The target is a cadherin-like beta sandwich domain-containing protein from Clostridium.

Target sequence (residues written without a prefix): MAIGALALSPSFAGDVYAYTADTTNASNTITATPLKQGVTVVVKVNDVVHENGTAATWQEGVNTVEATVKYGTTTKIYTATVTKS

Starting antibody Fv (heavy chain H: and light chain L:, each numbered sequentially): VH: QVQLQQSGPGLVKPSQTLSLTCGISGDSVSNAGVKWNWLRQSPSRGLEWLGRTLWTGKWRNDYAVSMKSRITINPDTSRNQFSLQLNSVTPEDTAVYYCARRSRKPTDEGIIYTPVWGRGTLVTVSS VL: QSVLTQPPSASGTPGQRVTISCSGSSSDIELSHVNWYQQVPGKPPKLLIYYDDFRPSGVSDRFSGSKSGTSASLAISGLQSEDEADYYCEAQVVNVPGAVFGGGTKLTVL

Predicted starting complex, target first:
Amino acid sequence: MAIGALALSPSFAGDVYAYTADTTNASNTITATPLKQGVTVVVKVNDVVHENGTAATWQEGVNTVEATVKYGTTTKIYTATVTKS
Amino acid sequence: QVQLQQSGPGLVKPSQTLSLTCGISGDSVSNAGVKWNWLRQSPSRGLEWLGRTLWTGKWRNDYAVSMKSRITINPDTSRNQFSLQLNSVTPEDTAVYYCARRSRKPTDEGIIYTPVWGRGTLVTVSS
Amino acid sequence: QSVLTQPPSASGTPGQRVTISCSGSSSDIELSHVNWYQQVPGKPPKLLIYYDDFRPSGVSDRFSGSKSGTSASLAISGLQSEDEADYYCEAQVVNVPGAVFGGGTKLTVL
Repeated sequence: MAIGALALSPSFAGDVYAYTADTTNASNTITATPLKQGVTVVVKVNDVVHENGTAATWQEGVNTVEATVKYGTTTKIYTATVTKS
Repeated sequence: QVQLQQSGPGLVKPSQTLSLTCGISGDSVSNAGVKWNWLRQSPSRGLEWLGRTLWTGKWRNDYAVSMKSRITINPDTSRNQFSLQLNSVTPEDTAVYYCARRSRKPTDEGIIYTPVWGRGTLVTVSS
Repeated sequence: QSVLTQPPSASGTPGQRVTISCSGSSSDIELSHVNWYQQVPGKPPKLLIYYDDFRPSGVSDRFSGSKSGTSASLAISGLQSEDEADYYCEAQVVNVPGAVFGGGTKLTVL
């Protein structure tokens, strides 16, 4: 999962599920690219389903980004808290 | 335990405003990130989401595109409730109206989703 | 706009497995999360499944959800008379707040 050029804290890893980032940008592109076939991804920004690979417009203060990755019976949920100032 | 108590008139004349209130016990309307929703159900339209209000550091209101011109949802922190106003009603607005609490909590093991629904209020729009 | 399609009715005998389908567009099903509700007459809907296949605490493991492509399914195993109810699927709208529901399936236990 990537949010434009924002530095996630900690850096993204497949076994780390919670992240934070700070920004002054009005928007950033959210990308949660599946690695192989049979993997599905649902992206939500502030609990609204968001089209993967498109820009999210930030509200002032706290925003939530969620990526739900499914493969077979396995589900992994990655969350980023983006604070806009 | 969170409970929702709905109140409001069951009969509204066409062109008037439908007004309903949902009282909250066991939680606060200002509980951060909790979504306070209005929905309705009718035989002709089925279940429809109307809109929501939530506190995220400021009040946010989101409305269904079809309802945006007629709907208002207001939180009331002093009475711990939230309301629905639907303007310019027609007989097609006749339905059972539900308020609902939708809460999504991340955990180490996944997501806990715990919706709570009011009992419903039948509102008839008729002359 | 977006519409989720369910069969209007389904039936089974006690002990059997019944599935209820929910189909729609890629943006309604594949790119979104599907929830399932049970509704007994005179009562509000009760959540059975969320995030396609998660089961809330207190919901029997006889209920399971699945999703493939533009179709989602609710399965009820070990069918019981109290499973006779209406069943609805729900999906979130992409890029805007909101949800769409299926038309409902009336399940009869014979």

Every structure and binding outcome here comes from computation, not experiment.

Design 1 makes the change L:F54H to the starting Fv, which is the first reference. In this model, it appears to leave the binder far worse at binding the target. L:F54, in CDR-L2, rests against the strand residues T75 and I77, whereas the variant cannot be placed reliably. Histidine is smaller and more polar, so it probably covers this patch less well.

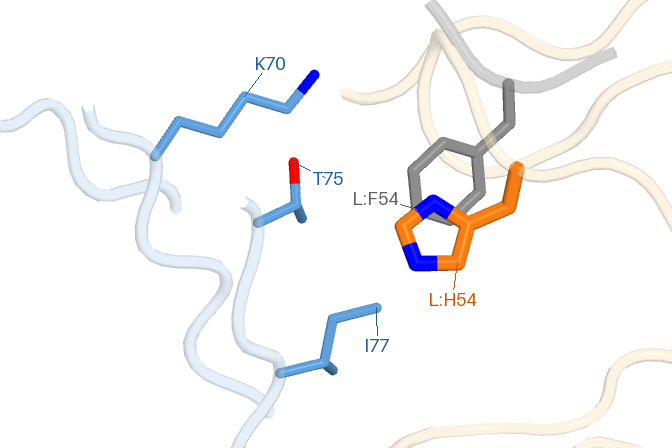
L:F54H beside K70, T75 and I77, with the old side chain in gray, the new one in orange and target residues in blue. Dashes in these pictures mark polar contacts in a single prediction; the description keeps to bonds found in a majority of the models.

Design 2 is H:A32L. Effect on affinity: none expected. Neither alanine nor leucine at this CDR-H1 position keeps a contact with the target, which may explain the indifference. H:R104 gains packing against D47, but the change is not kept.

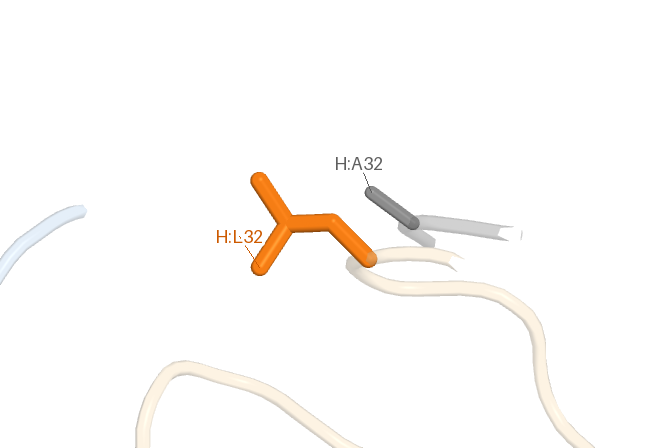
H:A32L, with no target residue near enough to draw.

Design 3 combines H:I111R/L:Y51H/L:D53E. Predicted status: affinity greatly diminished versus the reference. In the reference, H:I111 of CDR-H3 lies against I77. In CDR-L2, L:Y51 hydrogen-bonds to K44, E66 and K70 and packs against E66 and I77, while L:D53 forms a salt bridge with K70. The variant has no dependable binding mode, and no single change can be blamed.

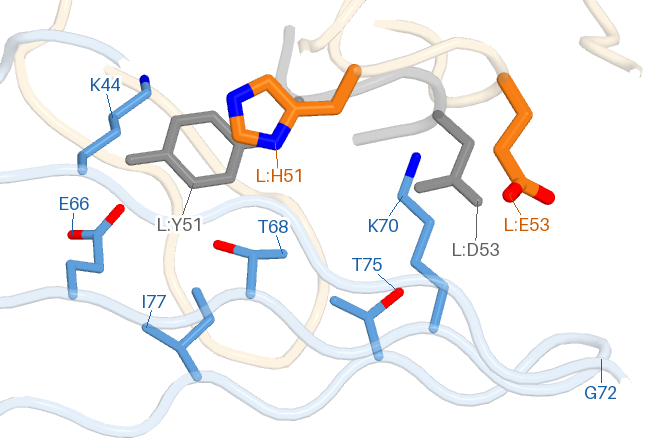
L:Y51H/L:D53E among K44, E66, K70, T75 and I77.

Design 4 is L:P97V, which in this model appears to leave the binder better at binding the target. The CDR-L3 proline packs against V48, while valine only grazes N46, D47 and V48, and the Fv shifts. H:R52 gains a salt bridge with D47, and both H:R60 and the backbone of H:T56 hydrogen-bond to the V62 backbone. Lost are the packing of H:K35 against D47, the L:H33 bond to K44 and the backbone bond between L:Y51 and K70. Removing the rigid proline may let CDR-H2 settle onto the target. This design becomes the reference.

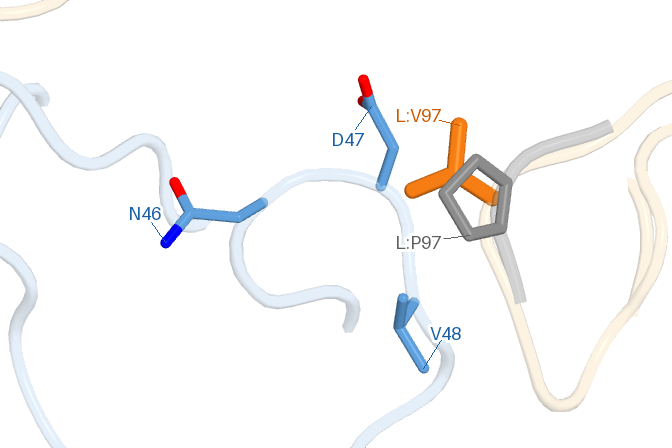
L:P97V near N46, D47 and V48, with the old binder superposed on the new pose.

Design 5 makes L:Y51H/L:D53L/L:F54R. Predicted effect on affinity: strongly detrimental. These changes replace the CDR-L2 rings that cover E66, T75 and I77, along with L:D53, which now hydrogen-bonds to T75 in the reference. No convincing complex emerges, plausibly because so much of the loop's contact surface changes at once.

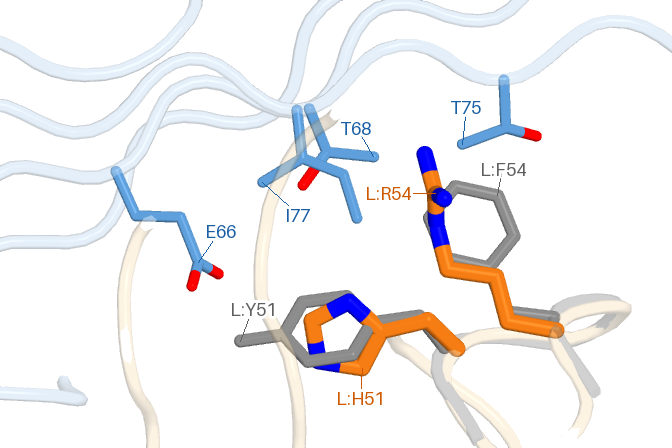
L:Y51H/L:F54R facing E66, T68, T75 and I77.

Design 6 is H:R52K/L:L31S/L:Y51R, and its computed affinity is sharply diminished versus the reference. Beforehand, H:R52 pairs with D47, L:L31 brushes V42, K44 and V49, and L:Y51 engages E66 and I77. The variant's placement is too uncertain to read new contacts, and the three effects cannot be separated.

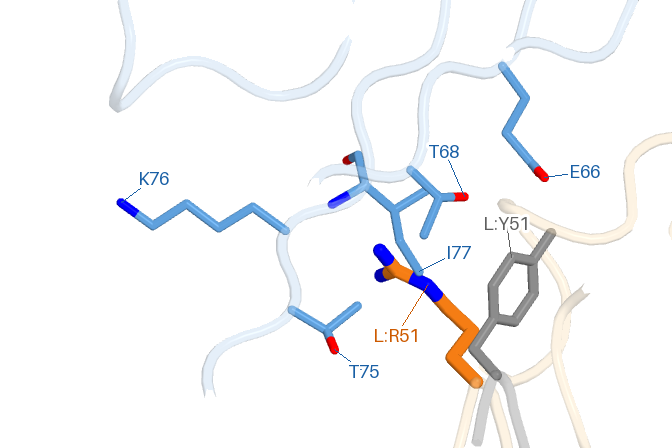
L:Y51R near E66, T68 and I77, with the variant superposed on the earlier pose.

Design 7, L:L31Y, appears in this model to leave the binder worse at binding the target. The CDR-L1 leucine lightly touches V42, K44 and V49, and tyrosine reaches only the two valines. The backbone bond between L:V94 and V49 disappears, as does the packing of H:P106 against A18. The bulkier ring may disturb the fit while adding no firm contact.

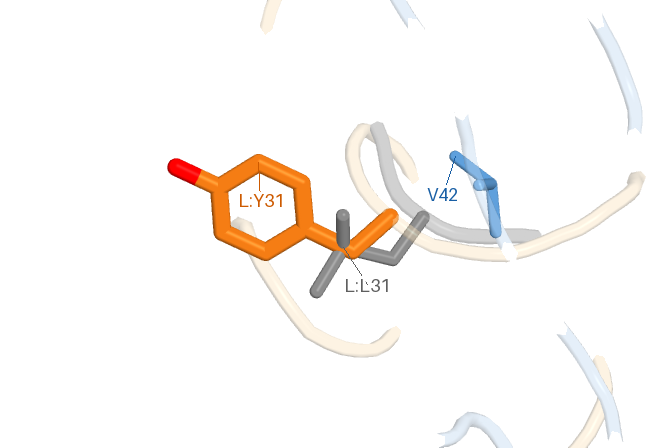
L:L31Y next to V42.

Design 8 is L:Y51F. Modelled effect on affinity: strongly detrimental. Without its hydroxyl, the ring loses the hydrogen bond to E66 and moves from E66 and I77 to T68 and T75. The Fv shifts, separating H:T56 from V62 and H:R60 from Q59, and bringing H:R104 near the like-charged K44. The hydroxyl therefore seems to help hold the whole interface in register.

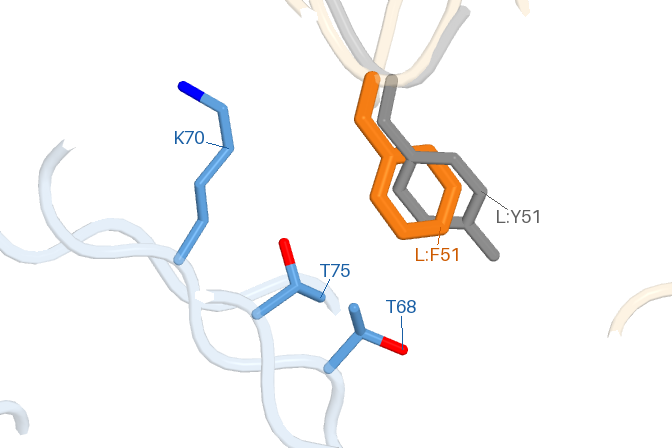
L:Y51F with T68, K70 and T75, the old binder superposed on the new pose.

Design 9 makes H:R60K. Predicted status: affinity diminished versus the reference. This CDR-H2 arginine lies against Q59 and hydrogen-bonds to both Q59 and the V62 backbone. Lysine keeps the charge and the packing but neither bond, suggesting that the site needs the reach and multiple donors of a guanidinium group.

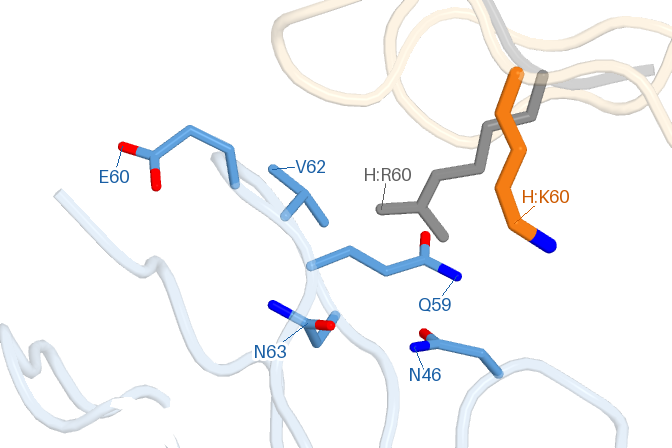
H:R60K beside N46, Q59, E60, V62 and N63.

Design 10 is H:T107I, which appears to leave the modelled binder far worse at binding the target. The CDR-H3 threonine skims Y17 and A18, whereas isoleucine settles against I77. Meanwhile H:R104 loses its salt bridges with D47 and E66, and H:P106 leaves A18. The new hydrophobic contact may draw the loop away from more valuable charge pairs.

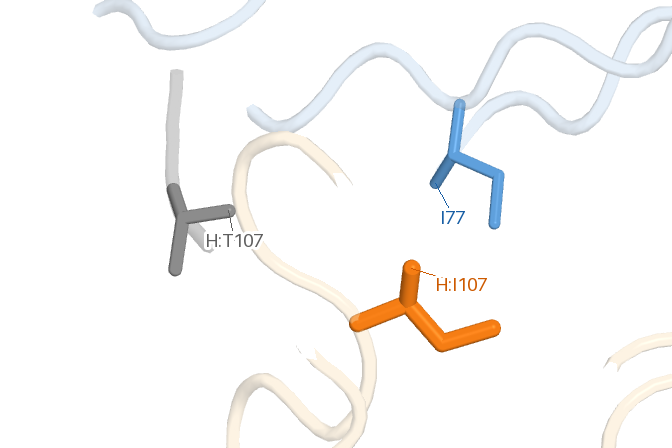
H:T107I beside I77, with the old binder superposed on the new pose.

Design 11 is L:Y51P. Expected effect on affinity: strongly detrimental. Proline has neither the hydroxyl that bonds to E66 nor the aromatic ring that covers I77, and it may also distort CDR-L2. The model finds no trustworthy arrangement for the complex.

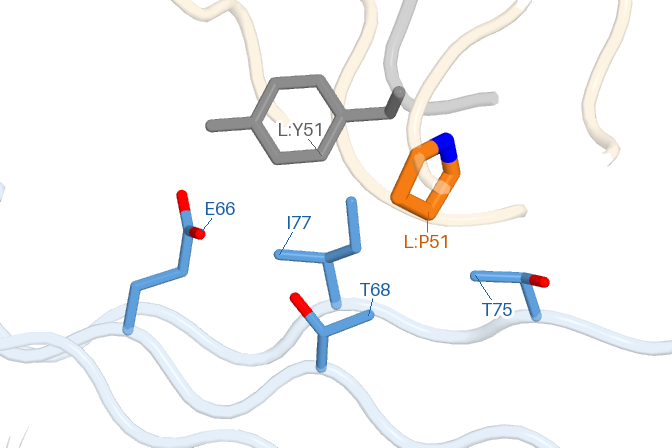
L:Y51P near E66, T68, T75 and I77.

Design 12 makes L:D53E alone, and its predicted affinity is improved over the reference. Aspartate and glutamate both hydrogen-bond to T75, while the H:R60 bond to V62 and the H:P106 contact with A18 drop out. The longer side chain might reach T75 more comfortably, but the contacts do not explain the gain. The reference now carries L:D53E/L:P97V.

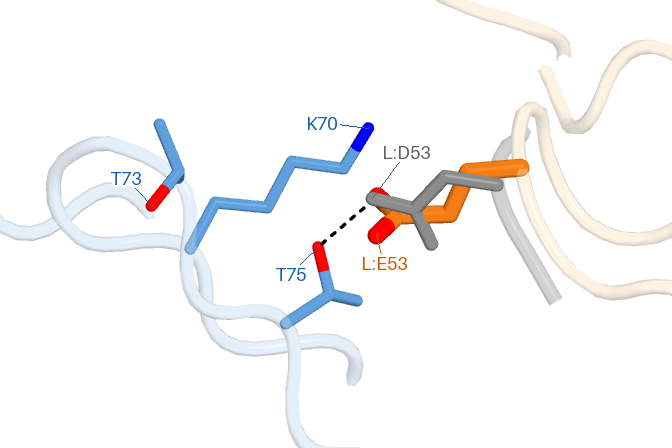
L:D53E alongside K70, T73 and T75.

Design 13, L:V94K, appears in this model to leave the binder worse at binding the target. The CDR-L3 valine packs against V49 and shares a backbone hydrogen bond with it, while lysine makes no lasting contact. L:H33 also trades a bond to E66 for one to K44. A flexible, charged side chain is probably a poor partner for the nonpolar V49.

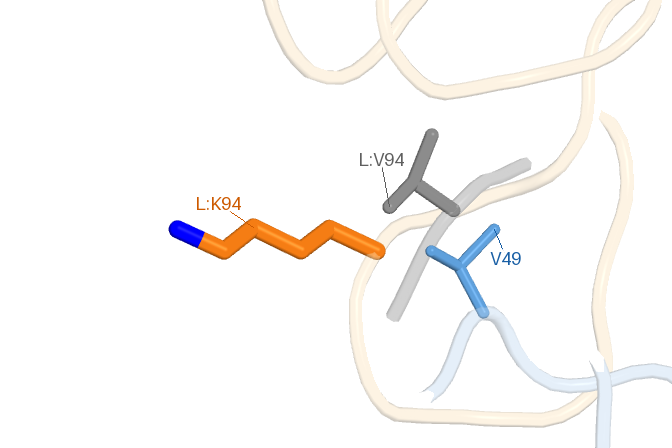
L:V94K next to V49.

Design 14 combines H:R52T/H:D108N/L:V96G. Predicted effect on affinity: strongly detrimental. In the reference, H:R52 forms a salt bridge with D47, H:D108 grazes D15 through A18, and L:V96 grazes V48. The variant cannot be positioned with confidence. Losing the salt bridge is a plausible cause, though that change is not isolated.

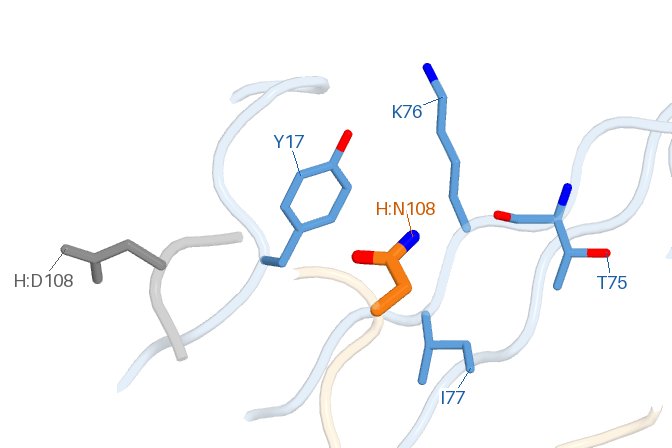
H:D108N with Y17, T75, K76 and I77, the variant superposed on the earlier pose.

Design 15 combines H:K58G/H:P115A/L:N95G. Computed status: affinity improved over the reference. In CDR-H2, H:K58G gives up a faint contact with E60. The CDR-H3 position has no steady contact as proline or alanine, and L:G95 in CDR-L3 brushes V48 as asparagine does. H:R60 regains its bond to the V62 backbone, while L:V94 loses its hold on V49. Greater loop flexibility may help, but the credit belongs to the set, which is carried forward as the reference.

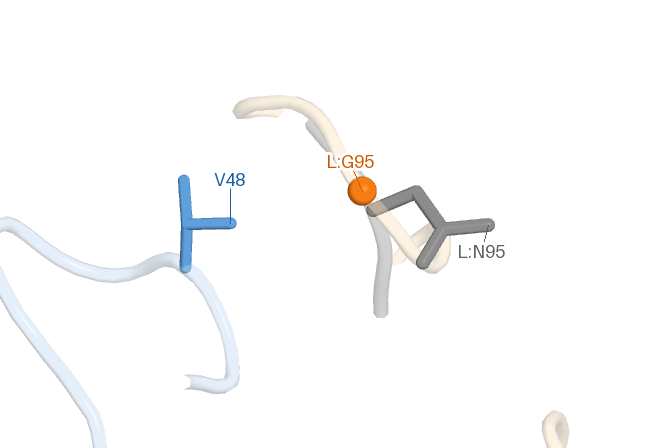
L:N95G next to V48.

Design 16 is H:V29I/L:G95N/L:V97P, which in this model appears to leave the binder far worse at binding the target. The CDR-H1 position stays out of steady contact, L:N95 still brushes V48, and L:P97 packs against V48 where valine skims N46 and V48. These small differences do not explain the drop. Both light-chain changes undo earlier ones, so a stiffer CDR-L3 is one possible reason.

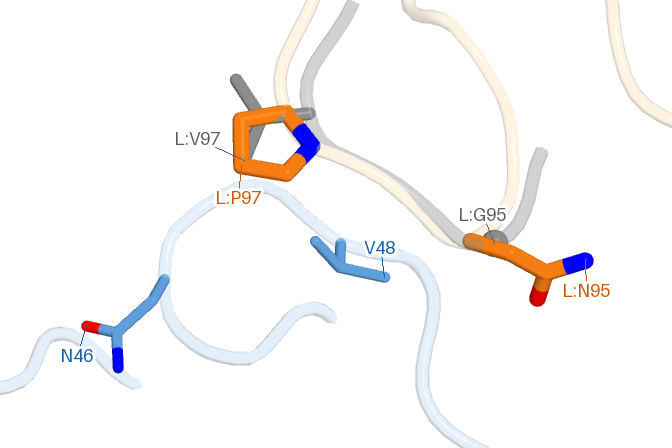
L:G95N/L:V97P near N46 and V48.

Design 17 makes L:Y51F in the current reference. Predicted effect on affinity: strongly detrimental. Tyrosine still bonds to E66 and lies against E66 and I77, and this time phenylalanine yields no reliable complex. The result again points to the hydroxyl.

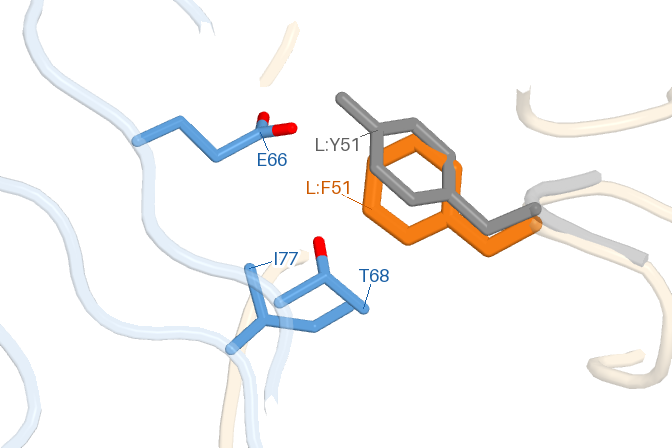
L:Y51F with E66, T68 and I77, the variant superposed on the earlier pose.

Design 18 is H:G33H, and its predicted affinity is roughly retained from the reference. Neither residue holds a contact with the target, so this part of CDR-H1 seems to have room for a larger side chain without benefiting from it. The reference stays unchanged.

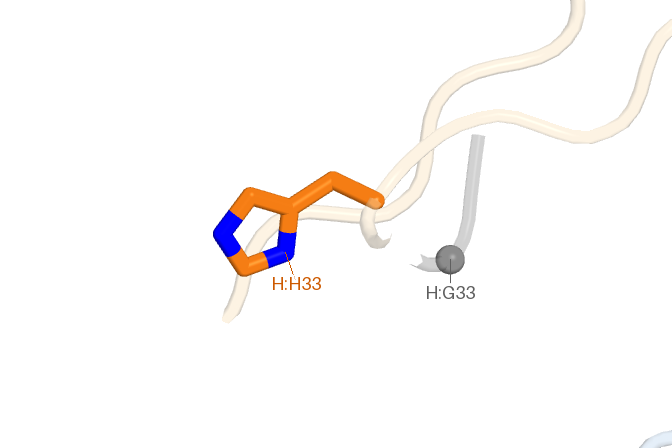
H:G33H, with no target residue near enough to draw.

The best design overall is design 15, which carries H:K58G/H:P115A/L:D53E/L:N95G/L:P97V. It is predicted to bind far better than the starting Fv, with moderate confidence in the modelled interface.

Final sequence: VH: QVQLQQSGPGLVKPSQTLSLTCGISGDSVSNAGVKWNWLRQSPSRGLEWLGRTLWTGGWRNDYAVSMKSRITINPDTSRNQFSLQLNSVTPEDTAVYYCARRSRKPTDEGIIYTAVWGRGTLVTVSS VL: QSVLTQPPSASGTPGQRVTISCSGSSSDIELSHVNWYQQVPGKPPKLLIYYDEFRPSGVSDRFSGSKSGTSASLAISGLQSEDEADYYCEAQVVGVVGAVFGGGTKLTVL

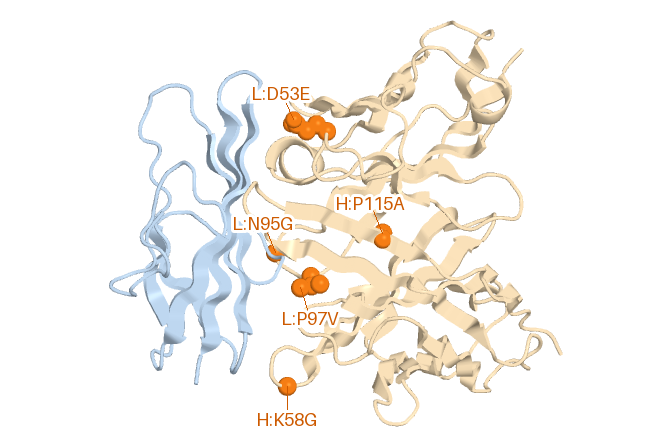
The final complex, with the target in pale blue, the binder in pale orange and side chains that differ from the start as orange spheres.

The predictions favor a binder that covers the target's T75 and I77 patch with aromatic and nonpolar side chains: L:Y51, L:F54 and H:I111. Tyrosine at L:51 is the clearest preference, apparently because its hydroxyl bonds to E66. Around this patch, L:E53 bonds to T75, L:D52 pairs with K70, and L:H33 engages K44 and T68. The target's acidic residues call for positive partners, with H:K35 and H:R52 at D47 and H:R104 at E66. Arginine is favored over lysine at H:60, where it bonds to Q59 and the backbone of E60 and V62, beside the backbone pairing of H:T56 with V62.

In CDR-L3, the predictions favor valine over proline at L:97 and over lysine at L:94, while L:G95 is supported only together with H:G58 and H:A115. They argue against replacing L:Y51, and against histidine at L:54, tyrosine at L:31 and isoleucine at H:107. The larger side chains tried at H:32 and H:33 bring no expected gain.